# Mutating a minibinder against an anti-sigma factor antagonist

The target is an anti-sigma factor antagonist from Acidobacteriota.

Target sequence: MLDIKERQTGDVTILDLEGSIIMGGGSARLRETVRRLIGQDRKNVVLNLADVKYIDSSGVGELVSSSVALGRASGYLKLLNLHGKVEEVLTLSSLLPFFELYEGESGKAKSDN

Starting minibinder: MTRIERFLAKNRKLLEEVIRKLGLSKNPKARFRAEVYEVFLDIVEENPDNDELTETLERRLKINRKAAEKEEKKEKKKKQ

This is the structural model for those sequences.
Amino acid sequence: MLDIKERQTGDVTILDLEGSIIMGGGSARLRETVRRLIGQDRKNVVLNLADVKYIDSSGVGELVSSSVALGRASGYLKLLNLHGKVEEVLTLSSLLPFFELYEGESGKAKSDN
Amino acid sequence: MTRIERFLAKNRKLLEEVIRKLGLSKNPKARFRAEVYEVFLDIVEENPDNDELTETLERRLKINRKAAEKEEKKEKKKKQ
Repeated sequence: MLDIKERQTGDVTILDLEGSIIMGGGSARLRETVRRLIGQDRKNVVLNLADVKYIDSSGVGELVSSSVALGRASGYLKLLNLHGKVEEVLTLSSLLPFFELYEGESGKAKSDN
Repeated sequence: MTRIERFLAKNRKLLEEVIRKLGLSKNPKARFRAEVYEVFLDIVEENPDNDELTETLERRLKINRKAAEKEEKKEKKKKQ
């Protein structure tokens, strides 16, 4: 189960995620949320991973797909509070460099990629 | 012809073999690499106009090929 709470800070939508991003549940809920935001022209999205406990291959795929979809809308997907199991999984999959990290909630990004 | 189509015309067999070798490994981390690479391939094929995705797939083939070779060496050592 994945719980998603939305916060808006300027032009940035922060999604506070709690639970697991996995096939059949959390992945689908995240996909639906991101697609709804794009439809609302809210395309600068930050995923707050502080309370995410687990992610599987479907979840990693959804992070990639959501980043691509937001990029097509001329926005972005950035990760906040990447740590623990989620960081381990992205490192293991060799996809961590694909993502930009969001430092704090000030709206500033450290990565230029 | 898209960049992904040109890449797959030359590399489909190698890519599929690397995914298969990692997916049959006794190491769950290797199997997870295979699962993610396969999902990523699906995403790249769904977005053939996105050269960044295709470039990432190309670079990761070399990495995953090395991972598959490493798992084969580990399995040979266990038979000793």

Every structure here, and every verdict on whether binding rises, falls or holds, is computed rather than measured.

## R33I and I43Q

In the binder's second helix, R33 hydrogen-bonds to target S94, and I43 rests against target G61 and V64. The mutant carrying R33I and I43Q registers a drop in predicted affinity.

It cannot be placed reliably on the target, so its contacts are unknown. Isoleucine has no side-chain hydrogen-bond donor, and glutamine brings a polar amide to a nonpolar patch; either could be responsible. The starting design remains the running best.

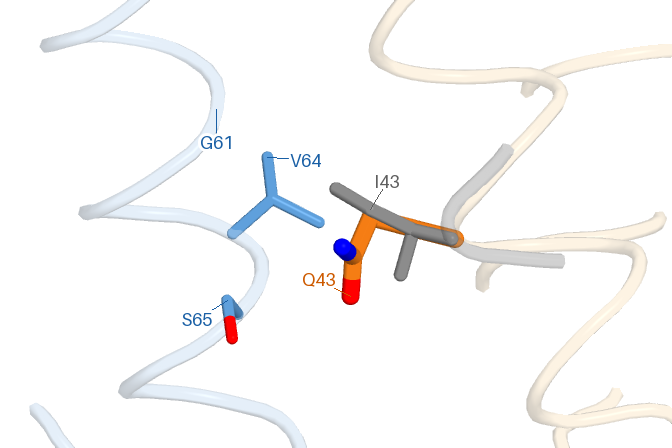
I43Q beside target G61, V64 and S65, with the old side chain gray, the new one orange and target residues blue. Here and below, any dashes link polar atoms that lie close in one sampled model; the text follows the consensus of the predictions, so the two can differ.

## F32K, R33Y and N64Y

Binder F32, in helix 2, lies across target D56, S57, V89 and L92, next to R33 and its bond to target S94. Binder N64, in helix 3, has no lasting contact. The F32K, R33Y, N64Y mutant shows sharply reduced predicted binding and is set aside.

No dependable arrangement of the complex emerges. Placing a charge against target V89 and L92 is a plausible cost, though it cannot be separated from the arrival of the tyrosines.

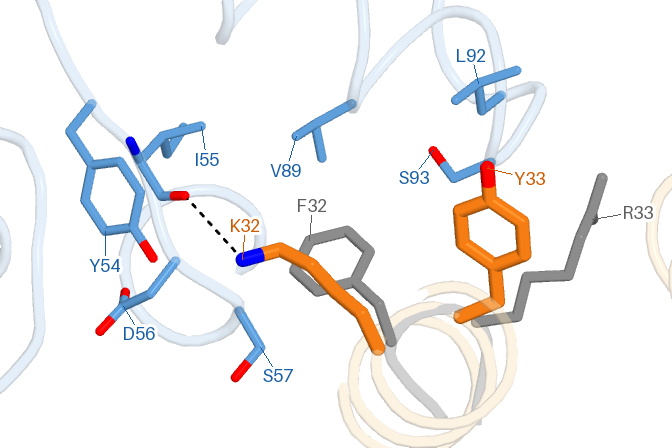
F32K and R33Y near target D56, S57, V89, L92 and S93.

## E52K and R60M

In binder helix 3, E52 makes no regular contact, while R60 leans on target S94 and hydrogen-bonds to its backbone. When E52K and R60M are evaluated for binding, the prediction is strongly favorable, and this mutant becomes the running best.

K52 lies against target F98 and hydrogen-bonds to its backbone, while M60 grazes target S93, S94 and L95. Binder R33 trades its bond to target S94 for contact with L92 and a bond to that residue's backbone, and binder V36 reaches target V60. Lysine can donate to a backbone carbonyl as glutamate cannot, and methionine may suit the L95 neighborhood better than a charge does. Neither can claim the gain alone.

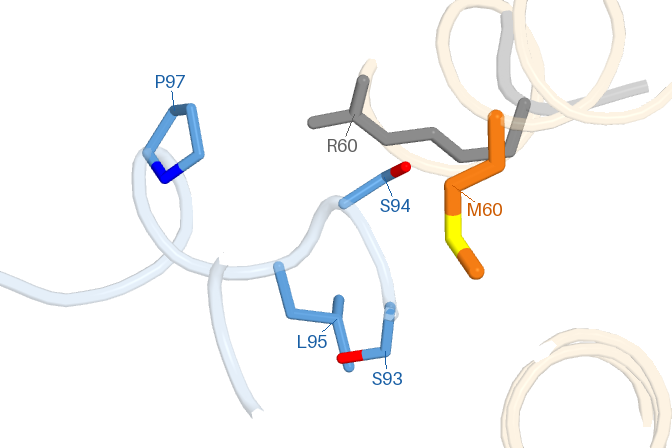
R60M beside target S93, S94, L95 and P97.

## I43V, K52R and T56S

Binder I43 covers target G61 and V64, K52 holds target F98, and T56 in helix 3 brushes target L95 and F98. With I43V, K52R and T56S, the binder is predicted to underperform the running best by a wide margin.

V43 keeps target V64 but loses G61. R52 retains the F98 interactions and adds a hydrogen bond to target S67, and S56 stays marginal. Elsewhere, binder K29 pairs with target E88 and binder Y37 meets target S93, but binder F32 leaves target L92. The added polar contacts apparently cannot offset the thinner nonpolar packing.

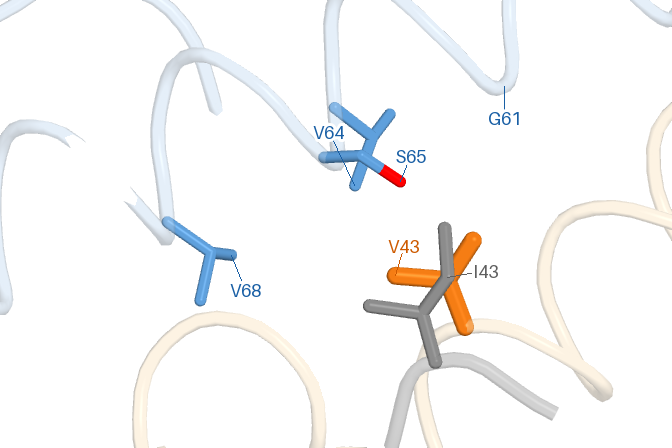
I43V beside target G61, V64, S65 and V68.

## N47D, K52E and I63V

Binder N47, in the loop between helices 2 and 3, touches target V68 and hydrogen-bonds to target R72. K52 bonds to the target F98 backbone, and I63 in helix 3 skims target S94. Introduce N47D, K52E and I63V, and the expected result is a decline in binding.

D47 forms a salt bridge with R72 but gives up V68, and V63 remains peripheral. E52 still touches F98 without the backbone bond. These losses may outweigh an exposed ion pair, and the running best stands.

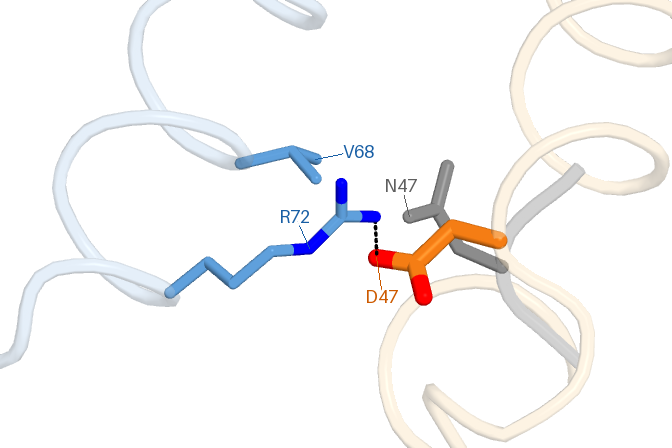
N47D beside target V68 and R72.

## N47F and T56I

Binder N47 meets target V68 and R72, and binder T56 lightly touches target L95 and F98. The N47F, T56I mutant registers a steep fall in predicted affinity and is dropped.

F47 lies against V68 and R72 without hydrogen bonding, I56 presses on F98, and binder I43 adds target S65. However, binder R33 no longer rests on target L92, and binder R59 loses a bond to the target S94 backbone. The added bulk may shift helix 3, although the contacts do not settle which mutation matters.

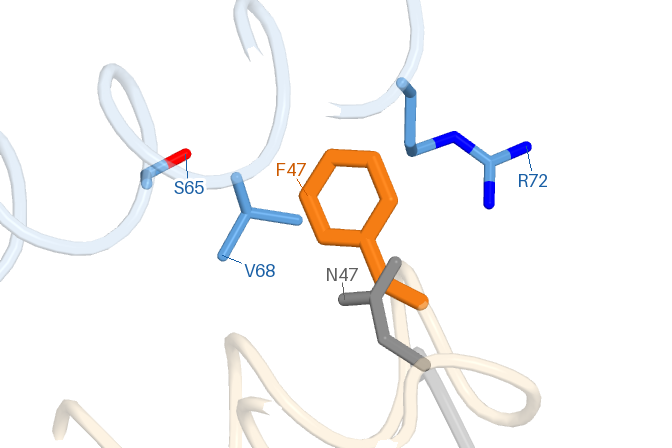
N47F beside target S65, V68 and R72.

## F32D, F40M and M60F

Binder F32 spans target D56, S57, V89 and L92; F40, also in helix 2, sits on target V64 and L95; and M60 borders target S93 to L95. The F32D, F40M, M60F mutant shows reduced predicted binding and is not kept.

M40 preserves its predecessor's partners and F60 only brushes S94, but D32 disengages. Binder E35 loses its bond to target S57, and binder R33 its bond to the target L92 backbone, despite new contacts with target E88 and S93. An aspartate facing nonpolar side chains and the acidic target D56 is a likely contributor.

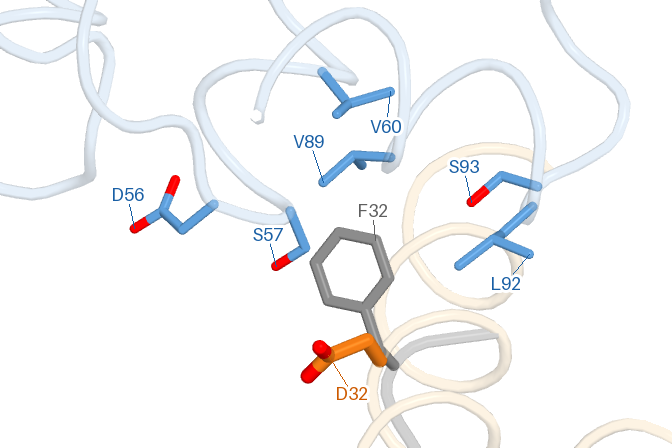
F32D near target D56, S57, V89 and L92.

## I43Y, T56N and M60Y

Binder I43 fits against target G61 and V64, while binder T56 and M60 both lie lightly on target L95. For I43Y, T56N and M60Y together, the computed verdict on binding is strongly unfavorable, leaving the running best in place.

The mutant has no trustworthy docked structure. Tyrosine may be too large where helix 2 passes close to G61, but the other mutations could equally disturb the fit.

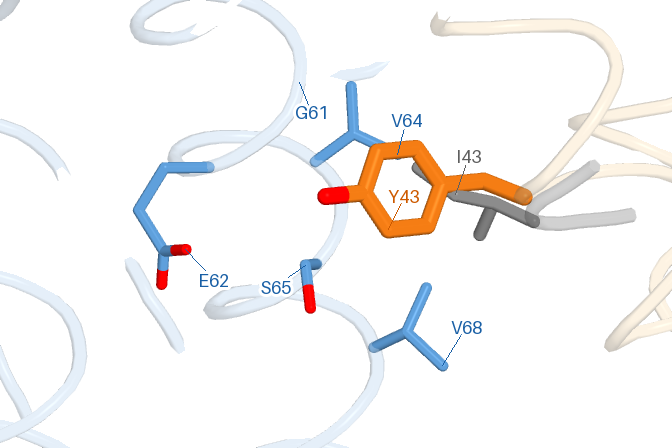
I43Y beside target G61, E62, V64, S65 and V68.

## F32N and V36S

Binder F32 covers the patch around target V89 and L92, and V36, a helical turn away, contacts target S57, V60 and S93. With F32N and V36S, the binder is predicted to fall far short of the running best.

N32 makes no persistent contact, and S36 retains only a hydrogen bond to S93. The bonds from binder E35 to target S57 and from binder R59 to the target S94 backbone also disappear. Making both side chains small and polar probably leaves this largely nonpolar patch poorly covered.

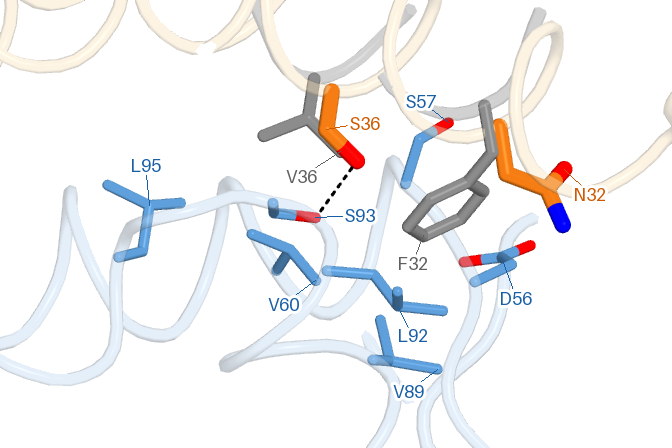
V36S and F32N near target S57, V60, V89, L92 and S93.

## Y37F, N47H and D51L

Binder Y37 in helix 2 and D51 in helix 3 have no sustained target contact; N47 touches target V68 and bonds to target R72. Make Y37F, N47H and D51L, and predicted binding improves. This mutant is the new running best.

H47 keeps V68 but loses the R72 bond, and neither F37 nor L51 engages the target. The contacts do not explain the gain. An effect on the binder's own fold is possible, since leucine favors a helix more than aspartate does.

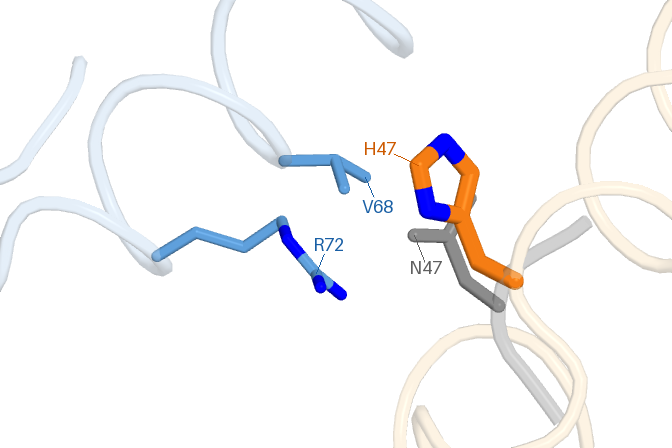
N47H beside target V68 and R72.

## R33F and K52L

Binder R33 and K52 each lie along a target residue, L92 and F98 respectively, and hydrogen-bond to its backbone. The R33F, K52L mutant registers a large loss of predicted affinity and goes no further.

F33 moves to target S93, and L52 stays on F98, but neither side chain can make the backbone bond. Binder F32 also slips off L92, while binder K29 gains a salt bridge to target E88. The likely lesson is that nonpolar contact alone cannot replace a long side chain with a donor at its tip.

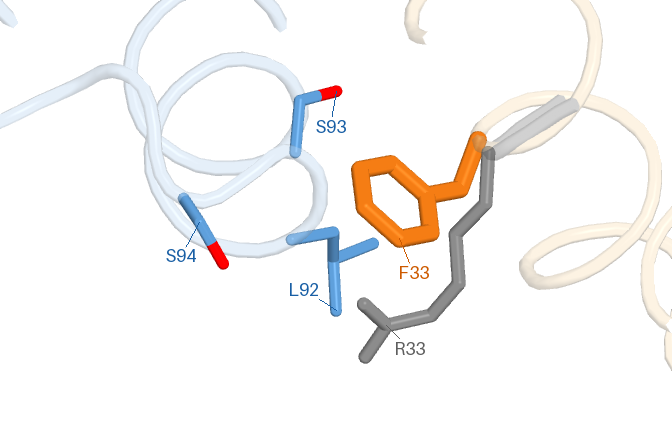
R33F beside target L92, S93 and S94.

## F32L and V39I

Binder F32 touches target D56, S57, V89 and L92, while V39, further along helix 2, only skims target S57 and G61. The F32L, V39I mutant shows essentially unchanged predicted binding, so the running best is retained.

L32 keeps V89 and L92 but releases D56 and S57. I39 settles against S57, and binder V36 picks up target L95. Leucine seems to supply the nonpolar part of the contact, perhaps with isoleucine compensating for the rest.

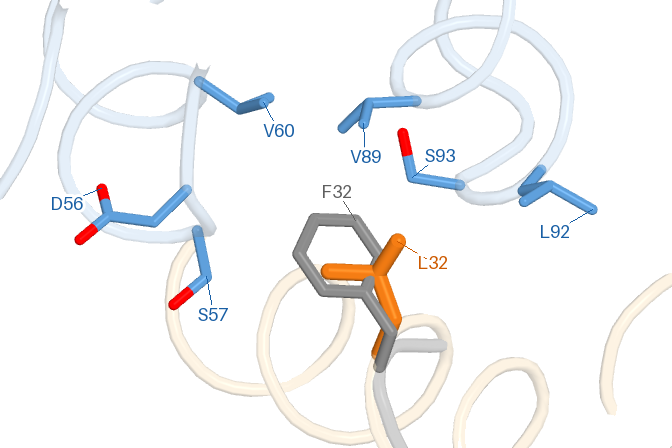
F32L near target D56, S57, V89 and L92.

## K29R and R33K

Binder K29 and R33 both rest on target L92 from helix 2, with R33 also bonding to its backbone. The predicted effect of K29R and R33K on binding is neutral, and neither is carried forward.

K33 reproduces arginine's interactions, suggesting that either long, basic side chain serves. R29 keeps L92 and adds a salt bridge to target E88 with no evident benefit, possibly because water competes for both charges.

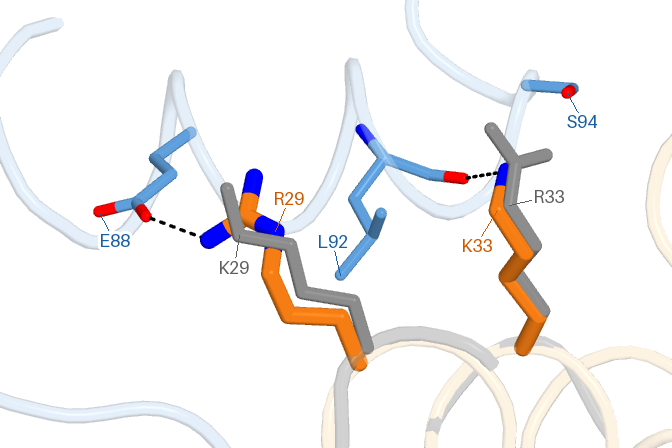
R33K and K29R near target E88, L92 and S94.

## F32L, V39I and K77R

Binder F32 again starts on target D56, S57, V89 and L92, with V39 at the fringe of target S57 and G61. K77, late in helix 3, has no stable contact. With F32L, V39I and K77R, the binder is predicted to perform like the running best, which stays.

As before, L32 holds V89 and L92, and I39 meets S57. R77 does not engage the target, consistent with a conservative exchange outside the interface.

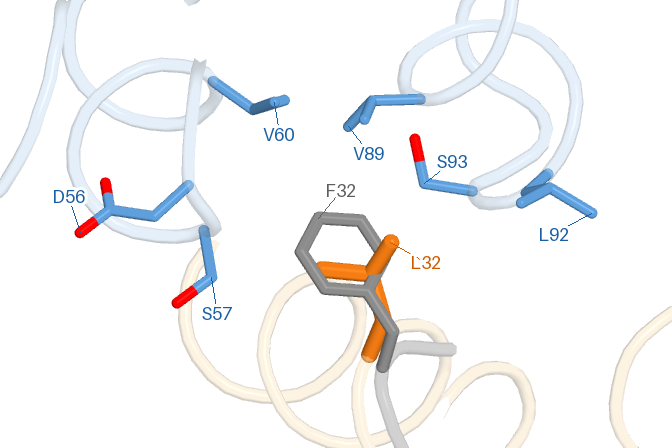
F32L among target D56, S57, V60, V89, L92 and S93.

## A34G and H47Y

Binder A34, in helix 2, makes no consistent target contact, and H47 sits against target V68. Introduce A34G and H47Y, and no real shift in binding is expected; the running best is unchanged.

G34 stays out of contact, while Y47 touches both target V68 and R72. The loop evidently has room for a large ring, so size at this position alone seems unlikely to explain the earlier loss with N47F and T56I.

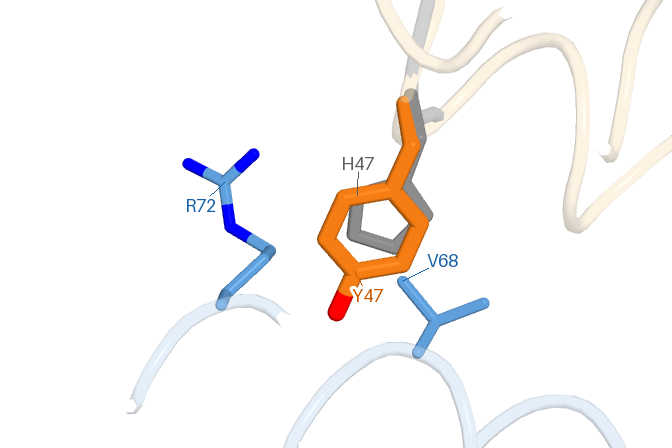
H47Y beside target V68 and R72.

## F32A and V36H

Binder F32 lies over target D56, S57, V89 and L92, and binder V36 contacts target S57 and S93. The F32A, V36H mutant registers about the same predicted affinity and is not adopted.

A32 only grazes L92, while H36 touches S57 and S93 and extends to target V60. Binder R33 loses its bond to the L92 backbone. The larger histidine may make up for the missing phenyl ring; in any case, neither that ring nor the R33 bond appears indispensable.

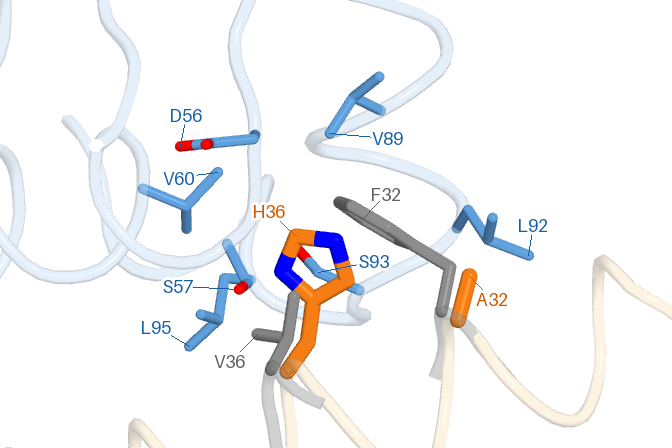
V36H and F32A near target S57, V60, L92 and S93.

## The best design and what the target asks of a binder

The overall best carries Y37F, N47H, D51L, E52K and R60M. It is predicted to bind far better than the starting design, through a confidently modelled interface.

Its sequence: MTRIERFLAKNRKLLEEVIRKLGLSKNPKARFRAEVFEVFLDIVEEHPDNLKLTETLERMLKINRKAAEKEEKKEKKKKQ

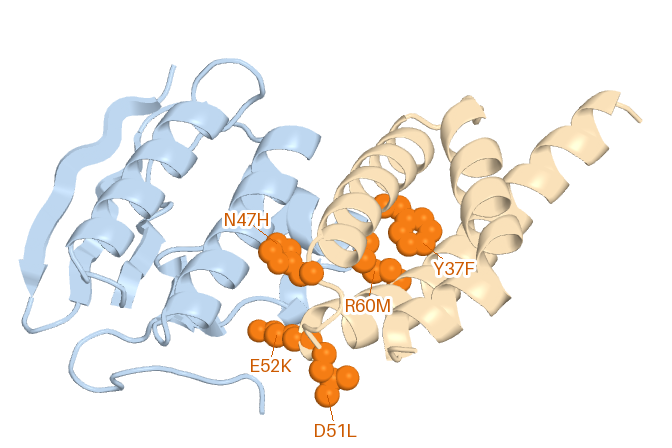
The whole final complex, with the target pale blue, the binder pale orange and side chains that differ from the start as orange spheres.

The predictions favor a mostly nonpolar face on binder helix 2: F32 against target V89 and L92, V36 against S57 and S93, F40 against V64 and L95, and I43 against G61 and V64. Position 32 accepts leucine alongside I39, or alanine alongside H36. On helix 3, binder L53 and T56 meet target F98, and M60 meets target L95.

Around this core, they favor long hydrogen-bond donors that reach the target backbone: arginine or lysine at binder position 33 for L92, K52 for F98, and R59 for S94. Binder E35 bonds to target S57, and D49 pairs with target R72. Histidine and tyrosine both fit at binder position 47, beside target V68.

The changes to avoid, on these predictions, are charged or small polar residues at binder position 32, nonpolar or aromatic residues at 33, and the tested replacements of I43, K52, T56 and M60. All occurred in combinations, so individual blame remains uncertain. Extra salt bridges to target E88 or R72 never accompany a predicted gain, and appear to be poor substitutes for close packing and backbone hydrogen bonds.